The target was a DUF3846 domain-containing protein from Curtobacterium, and the sequence used may cover only one domain of it. Its binding site lay mostly across beta strands, with an adjoining loop and a helical stretch, and offered a mix of hydrophobic side chains, polar groups and exposed backbone.

Target sequence: MPLSATKIAPEAGQGFEGTAHNIPAGDTMNKTILTVADAHDIRWHEIDSDVVVLVPCNEPGCYIYGTQHLLTWGDLLQHKASVVTAQDTRIEVAKFAASDEVPESESRWYVSGFLCDDDIRLTPERVAFFTAHYNSAVALAAELNGESH

Starting minibinder, 79 residues: RNFKGGVVMDLKEELFGEYADELSSEEAVVIFNEIYDEYEELLDNGEITSEEFNELVKEDRERLIALQERLRAKEAAAQ

Structure prediction before any mutation:
Amino acid sequence: MPLSATKIAPEAGQGFEGTAHNIPAGDTMNKTILTVADAHDIRWHEIDSDVVVLVPCNEPGCYIYGTQHLLTWGDLLQHKASVVTAQDTRIEVAKFAASDEVPESESRWYVSGFLCDDDIRLTPERVAFFTAHYNSAVALAAELNGESH
Amino acid sequence: RNFKGGVVMDLKEELFGEYADELSSEEAVVIFNEIYDEYEELLDNGEITSEEFNELVKEDRERLIALQERLRAKEAAAQ
Repeated sequence: MPLSATKIAPEAGQGFEGTAHNIPAGDTMNKTILTVADAHDIRWHEIDSDVVVLVPCNEPGCYIYGTQHLLTWGDLLQHKASVVTAQDTRIEVAKFAASDEVPESESRWYVSGFLCDDDIRLTPERVAFFTAHYNSAVALAAELNGESH
Repeated sequence: RNFKGGVVMDLKEELFGEYADELSSEEAVVIFNEIYDEYEELLDNGEITSEEFNELVKEDRERLIALQERLRAKEAAAQ
């Protein structure tokens, strides 16, 4: 989209970024970092596409509870409680945080499944694996939502 | 822990090694997320199990939180 949309949030309260600037070669460290308090504070339409956003994780079931999520342009804030994979199949227990785009009523733990390979064969072993882990994931999601005993 | 993937080992040295205290809290989170992304790639490629993935992430998360507390205290004292 915009070719010259390299905008950043003001760094008015921070010291200089002269230390450890080029630490990893990863794409993320070459970008401007914006920190916001929660998902409702994210204004993607006011943020350039090369800005990354840090948001505190306050969801106790999430794998990074107590630190921050890193979001790239347009991302919804997603918590994850479980990731299980068998080679070409991934099952996740996840939750989108409430925000302007995610109503509170829809901010609940859910199970998602994903097949990674378009030539995957559904062997009995793979189906049994998926079924067992799907059932476990459903139980975990219910527990995290307060819907189990 | 000593799996292949020199990228992960390099990132963990940057985050938790001898120069960790030169990071800002925000930079530490960015590096952690790069480590997490590498762990996801290893998981998807079958190089680590889901149990190994979860344990690695949990361990690194705990170390990161402790580091961030130290970095924030250092930054507050400097200003």

The binder met the target mainly through its second and third helices. Nothing was measured at the bench; every structure and effect described here was computed by a predictive model. All mutations were in the binder, and each step was built on and compared with the running best.

## Step 1: I31L and E40Y

Both mutations lay in helix 2. Ile31 had no lasting contact, while Glu40 formed salt bridges with target Lys80 and Arg90, close to the like-charged target Glu92. With I31L and E40Y, the predicted affinity stayed about where it was, and neither was kept.

Leu31 remained out of contact. Tyr40 lay against target Val83 and hydrogen-bonded to Glu92, as the binder shifted and lost contact with target Thr28 and Met29. Gains and losses may have cancelled.

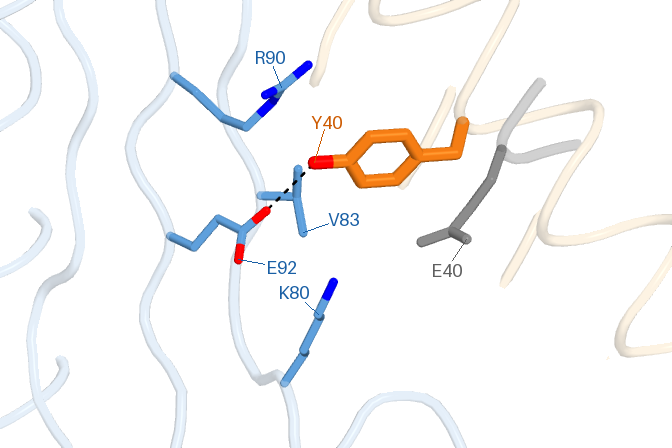
E40Y, with the old side chain in gray, the new one in orange, and target Lys80, Val83, Arg90 and Glu92 in blue. Throughout, dashed lines are the polar contacts of just the one model drawn; the text goes by what most predictions agree on, which may be fewer bonds.

## Step 2: D44K

D44K reversed the charge of a helix 2 aspartate that paired with target Arg90. With it in place, modelled binding fell, and the starting design remained the running best.

Lys44 only grazed target Thr85 and Gln87, and the binder moved, losing a hydrogen bond to target Thr67. A positive side chain probably sat poorly beside Arg90.

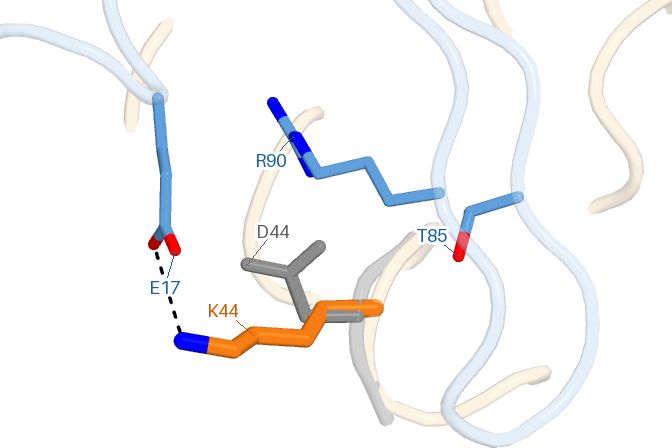
D44K with target Glu17, Thr85 and Arg90.

## Step 3: R61K

Arg61 in helix 3 rested on target Ile64 and hydrogen-bonded to the backbone of target Tyr65. R61K in the binder was expected to raise affinity for the target, and it became the running best.

Lys61 held both contacts and added a bond to the backbone of target Tyr63. As the binder shifted, its Asn54 bonded to Tyr63, and its Leu43 and Ser50 engaged target Val83. Lysine's compact charged tip may have fitted the loop's carbonyl oxygens better than arginine's broad, flat one.

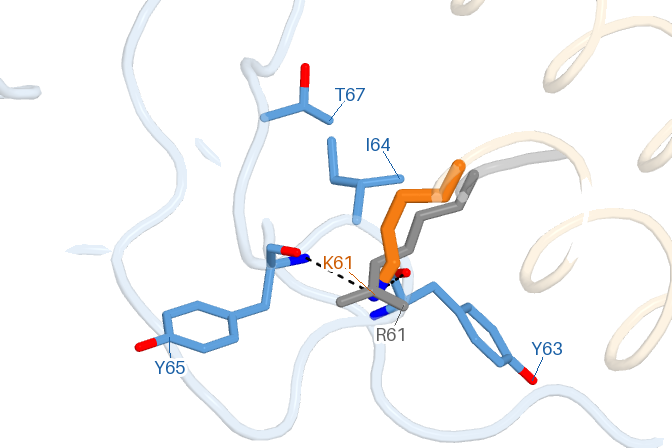
R61K with target Tyr63, Ile64, Tyr65 and Thr67.

## Step 4: K61Q

K61Q put a shorter, neutral amide in place of the lysine that bridged the backbone of target Tyr63 and Tyr65. In this binder, the mutation sharply reduced predicted binding, so lysine was retained.

The binder docked differently, with Gln61 against target Leu54. Glutamine can donate hydrogen bonds, but it apparently lacked the reach or charge to hold the loop.

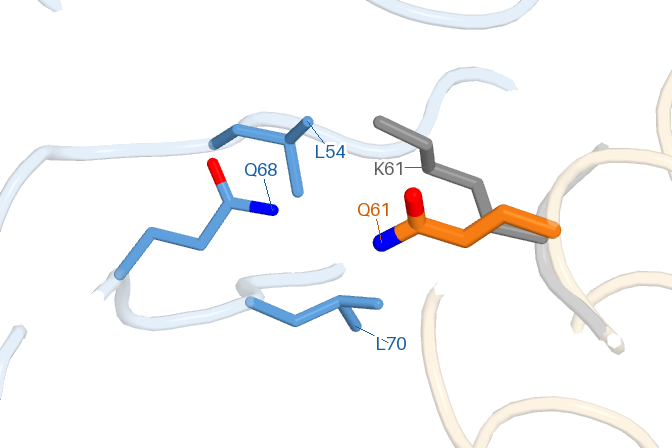
K61Q with target Leu54, Gln68 and Leu70, the old binder overlaid on the new pose.

## Step 5: F53W

F53W enlarged a helix 3 ring that leaned on target Tyr63. With this mutation, the computed affinity hardly moved, and the running best kept phenylalanine.

Trp53 lay on target Val83 instead, and binder Asn54 lost its hold on Tyr63. The larger ring seemed to trade one contact for another.

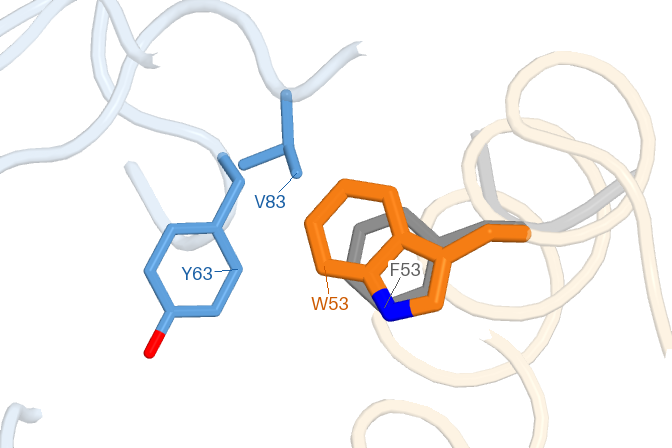
F53W with target Tyr63 and Val83.

## Step 6: K61M and Q68E

In helix 3, Lys61 bonded to the target loop, and the binder's Gln68 bonded to target Thr67 and Gln68. With K61M and Q68E in place, predicted binding fell steeply, and the pair was dropped.

The binder could not be placed reliably, so its new contacts were unknown. Methionine cannot make lysine's backbone bonds, which was a plausible cause given step 4, though Q68E may have contributed.

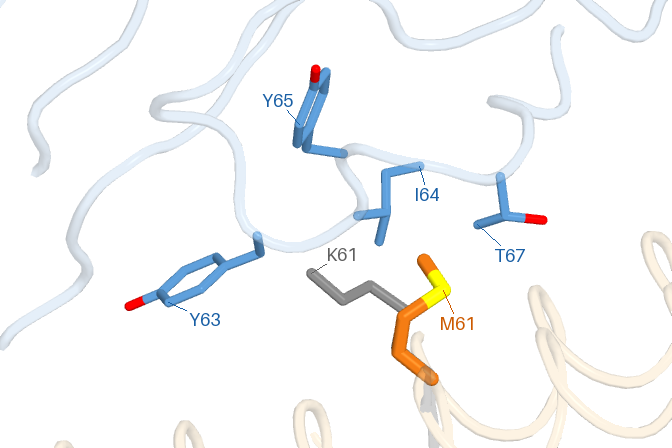
K61M with target Tyr63, Ile64, Tyr65 and Thr67, the variant overlaid on the earlier design's pose.

## Step 7: D44S and A66E

Asp44 in helix 2 still paired with target Arg90, whereas Ala66 in helix 3 had no regular partner on the target. Together, D44S and A66E were expected to raise affinity, and both joined R61K in the running best.

Ser44 hydrogen-bonded to Arg90, Glu66 stayed out of contact, and binder Lys61 gained packing against target Thr67. A small neutral hydroxyl therefore seemed an adequate partner for Arg90, although the gain could not be assigned to either mutation alone.

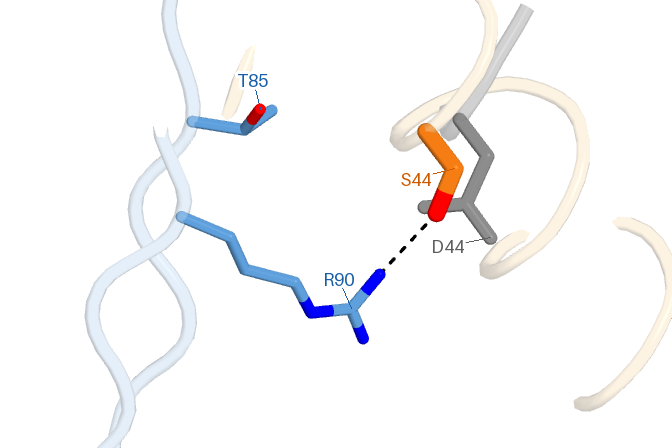
D44S with target Thr85 and Arg90.

## Step 8: F32I and V57I

Phe32 in helix 2 sat against target Ile64, and Val57 in helix 3 brushed target Tyr63. In this binder, F32I with V57I greatly reduced modelled binding, and neither was carried forward.

Neither isoleucine made a consistent contact. The binder shifted, breaking the bonds from its Asn33 to the backbone of target Leu70 and from its Gln68 to target Thr67. Isoleucine probably could not reach as far as the phenyl ring, but V57I may have shared the cost.

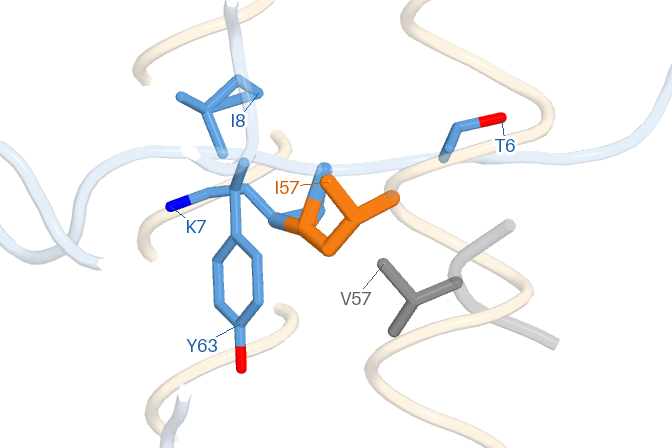
V57I with target Thr6, Lys7, Ile8 and Tyr63.

## Step 9: V30I and S50N

Val30 in helix 2 touched target Ile33 and Leu70, while Ser50 in helix 3 bonded to the backbone of target Val83 and Thr85. With V30I and S50N, predicted affinity fell, leaving the running best unchanged.

Ile30 additionally reached target Thr28 and Leu54. Asn50 touched target Val84 and kept only the Thr85 bond, and binder Lys61 slipped off target Thr67. The two larger residues may have nudged the binder out of a better fit.

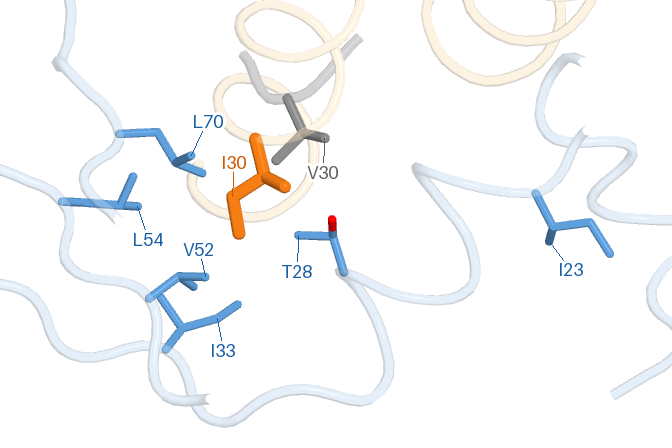
V30I with target Thr28, Ile33, Leu54 and Leu70 among the residues shown.

## Step 10: V30L and Q68N

V30L enlarged the valine beside target Ile33 and Leu70, and Q68N shortened the binder glutamine bonded to target Thr67. With both in place, computed binding fell, and they were set aside.

Leu30 also reached target Thr28 and Leu54, but Asn68 lost contact, presumably for lack of length. Extra packing at position 30 again brought no net benefit, though in both steps the second mutation could have been responsible.

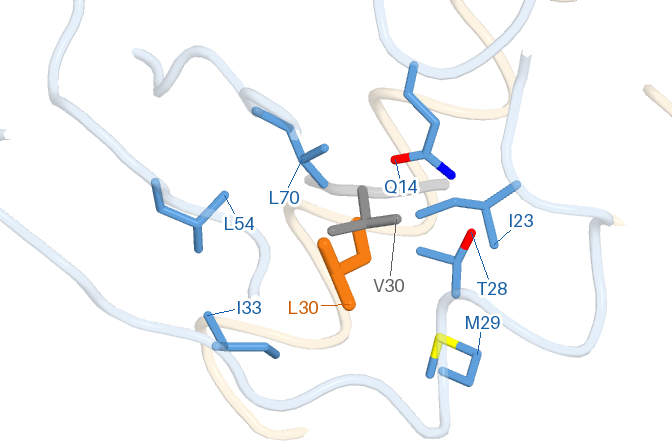
V30L with nearby target residues, including Thr28, Ile33, Leu54 and Leu70.

## Step 11: F32I and E34P

In helix 2, Phe32 lay on target Ile64 and Glu34 had no persistent contact. F32I and E34P in the binder were expected to lower affinity, and the running best stood.

Neither new residue engaged the target, and binder Asn33 lost its bonds to the backbone of target Gln68 and Leu70. Proline may have distorted the helix. A second decline involving F32I also suggested that the ring mattered, although that mutation was never tried alone.

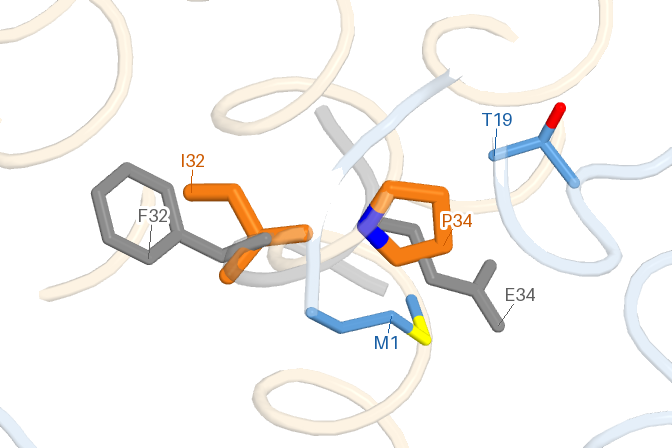
E34P and F32I with target Met1 and Thr19, the old binder overlaid on the new pose.

## Step 12: E14K

E14K reversed a charge in helix 1, where the glutamate had no stable contact with the target. In this binder, it did not appreciably alter predicted binding and was not kept.

Lys14 reached target Ile23, while binder Ile65 left target Gly66. The new contact was probably too peripheral to matter much.

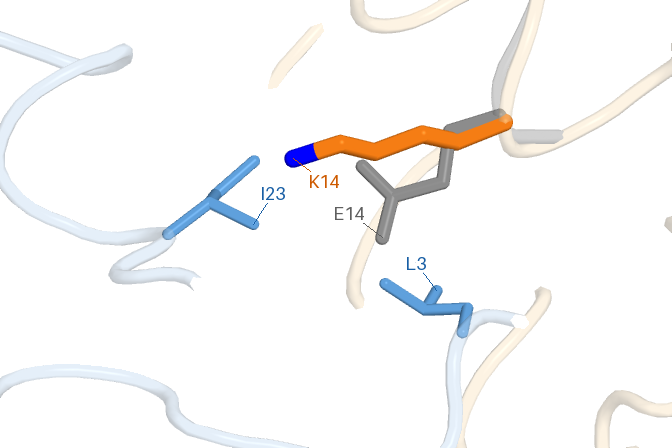
E14K with target Leu3 and Ile23, the old binder overlaid on the new pose.

## Step 13: V29S

Val29 in helix 2 nestled against target Leu54 and Gln68. With V29S, the modelled affinity rose, and the mutation entered the running best.

Ser29 kept both contacts and added a hydrogen bond to target Gln68. Target Thr67 gained packing from binder Ile65 but lost its bond to binder Gln68. The hydroxyl likely helped by giving the target's glutamine a polar partner, which valine could not provide.

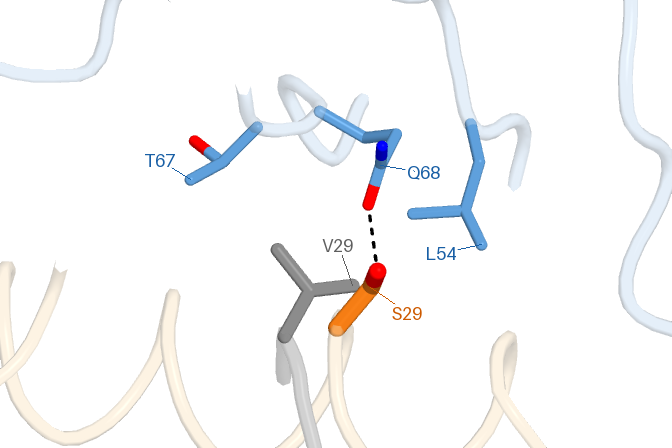
V29S with target Leu54, Thr67 and Gln68.

## Step 14: D37E

D37E lengthened an acidic helix 2 residue that made no lasting contact. With it in place, predicted binding stayed roughly level, and aspartate was retained.

The binder shifted, but Glu37 found no partner either, which probably explained the lack of effect.

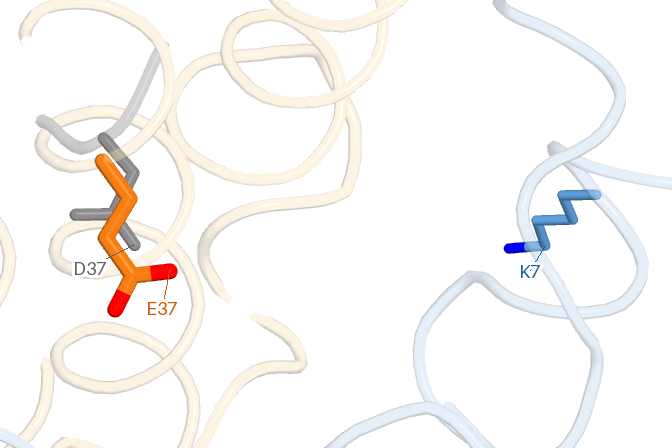
D37E with target Lys7.

## Step 15: L11N and E26D

Leu11 in helix 1 had no consistent contact at this stage, and Glu26 in helix 2 lay across target Ile33 and Leu54. L11N and E26D were expected to leave affinity largely intact, and they were not adopted.

Asn11 skimmed target Ala25 and Gly26. Asp26 preserved the packing and bonded to target Thr35, but the bond between the binder's and the target's Gln68 disappeared. These changes may have offset one another.

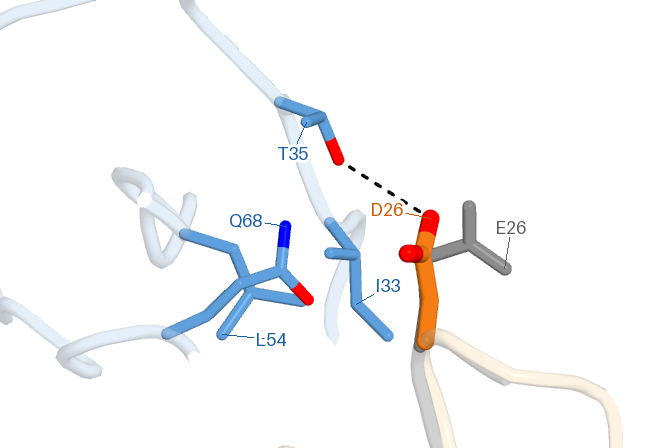
E26D with target Ile33, Thr35, Leu54 and Gln68.

## Step 16: Y36V and E40I

In helix 2, Tyr36 rested on target Ile64 and Glu40 formed a salt bridge with target Lys80. In this binder, Y36V with E40I made little difference to computed binding, and the running best was unchanged.

Both new side chains touched the target only lightly, and target Tyr63 gained packing from binder Val57 while losing its bond to binder Asn54. The contacts did not clearly explain why the losses cost so little.

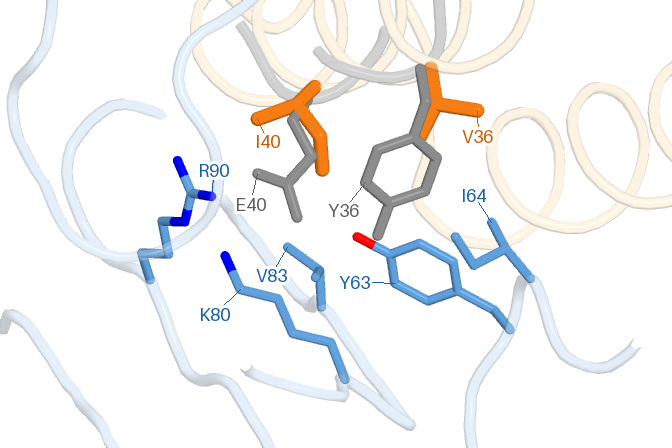
Y36V and E40I with target Tyr63, Ile64, Lys80, Val83 and Arg90.

## The final design

The overall best was the design from step 13, carrying V29S, D44S, R61K and A66E. It was predicted to bind far better than the start, and its interface was modelled with confidence.

Final sequence: RNFKGGVVMDLKEELFGEYADELSSEEASVIFNEIYDEYEELLSNGEITSEEFNELVKEDKERLIELQERLRAKEAAAQ

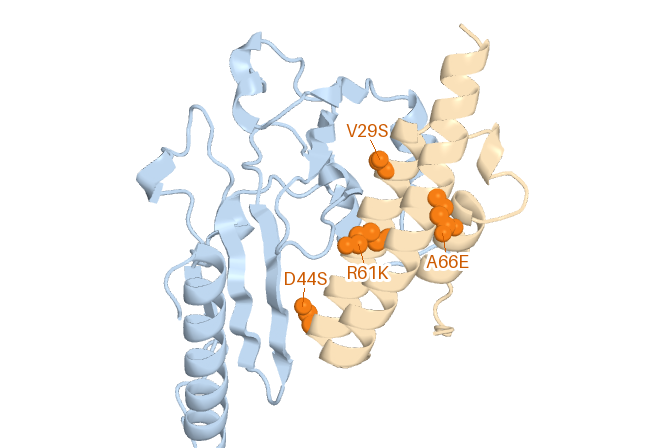
The final complex, with the target in pale blue, the binder in pale orange and the side chains that differ from the start as orange spheres.

## What the target wanted

The predictions most clearly favored lysine at binder position 61, bonding to the backbone of target Tyr63 and Tyr65, and serine at 29, bonding to target Gln68. They also favored serine at 44, facing target Arg90, though only tested alongside A66E. Less direct evidence supported keeping the binder's Phe32 against target Ile64, Asn33 and Ser50 on the target's strand backbone, a compact Val30 on the hydrophobic patch, and a full-length glutamine at 68.

The predictions disfavored lysine at 44, a neutral residue at 61, and variants that removed the ring at 32, including one with proline in helix 2. The mutations tried at binder positions 11, 14, 26, 31, 36, 37, 40 and 53 made little net difference. Overall, they favored well-placed hydrogen-bonding side chains over added hydrophobic bulk.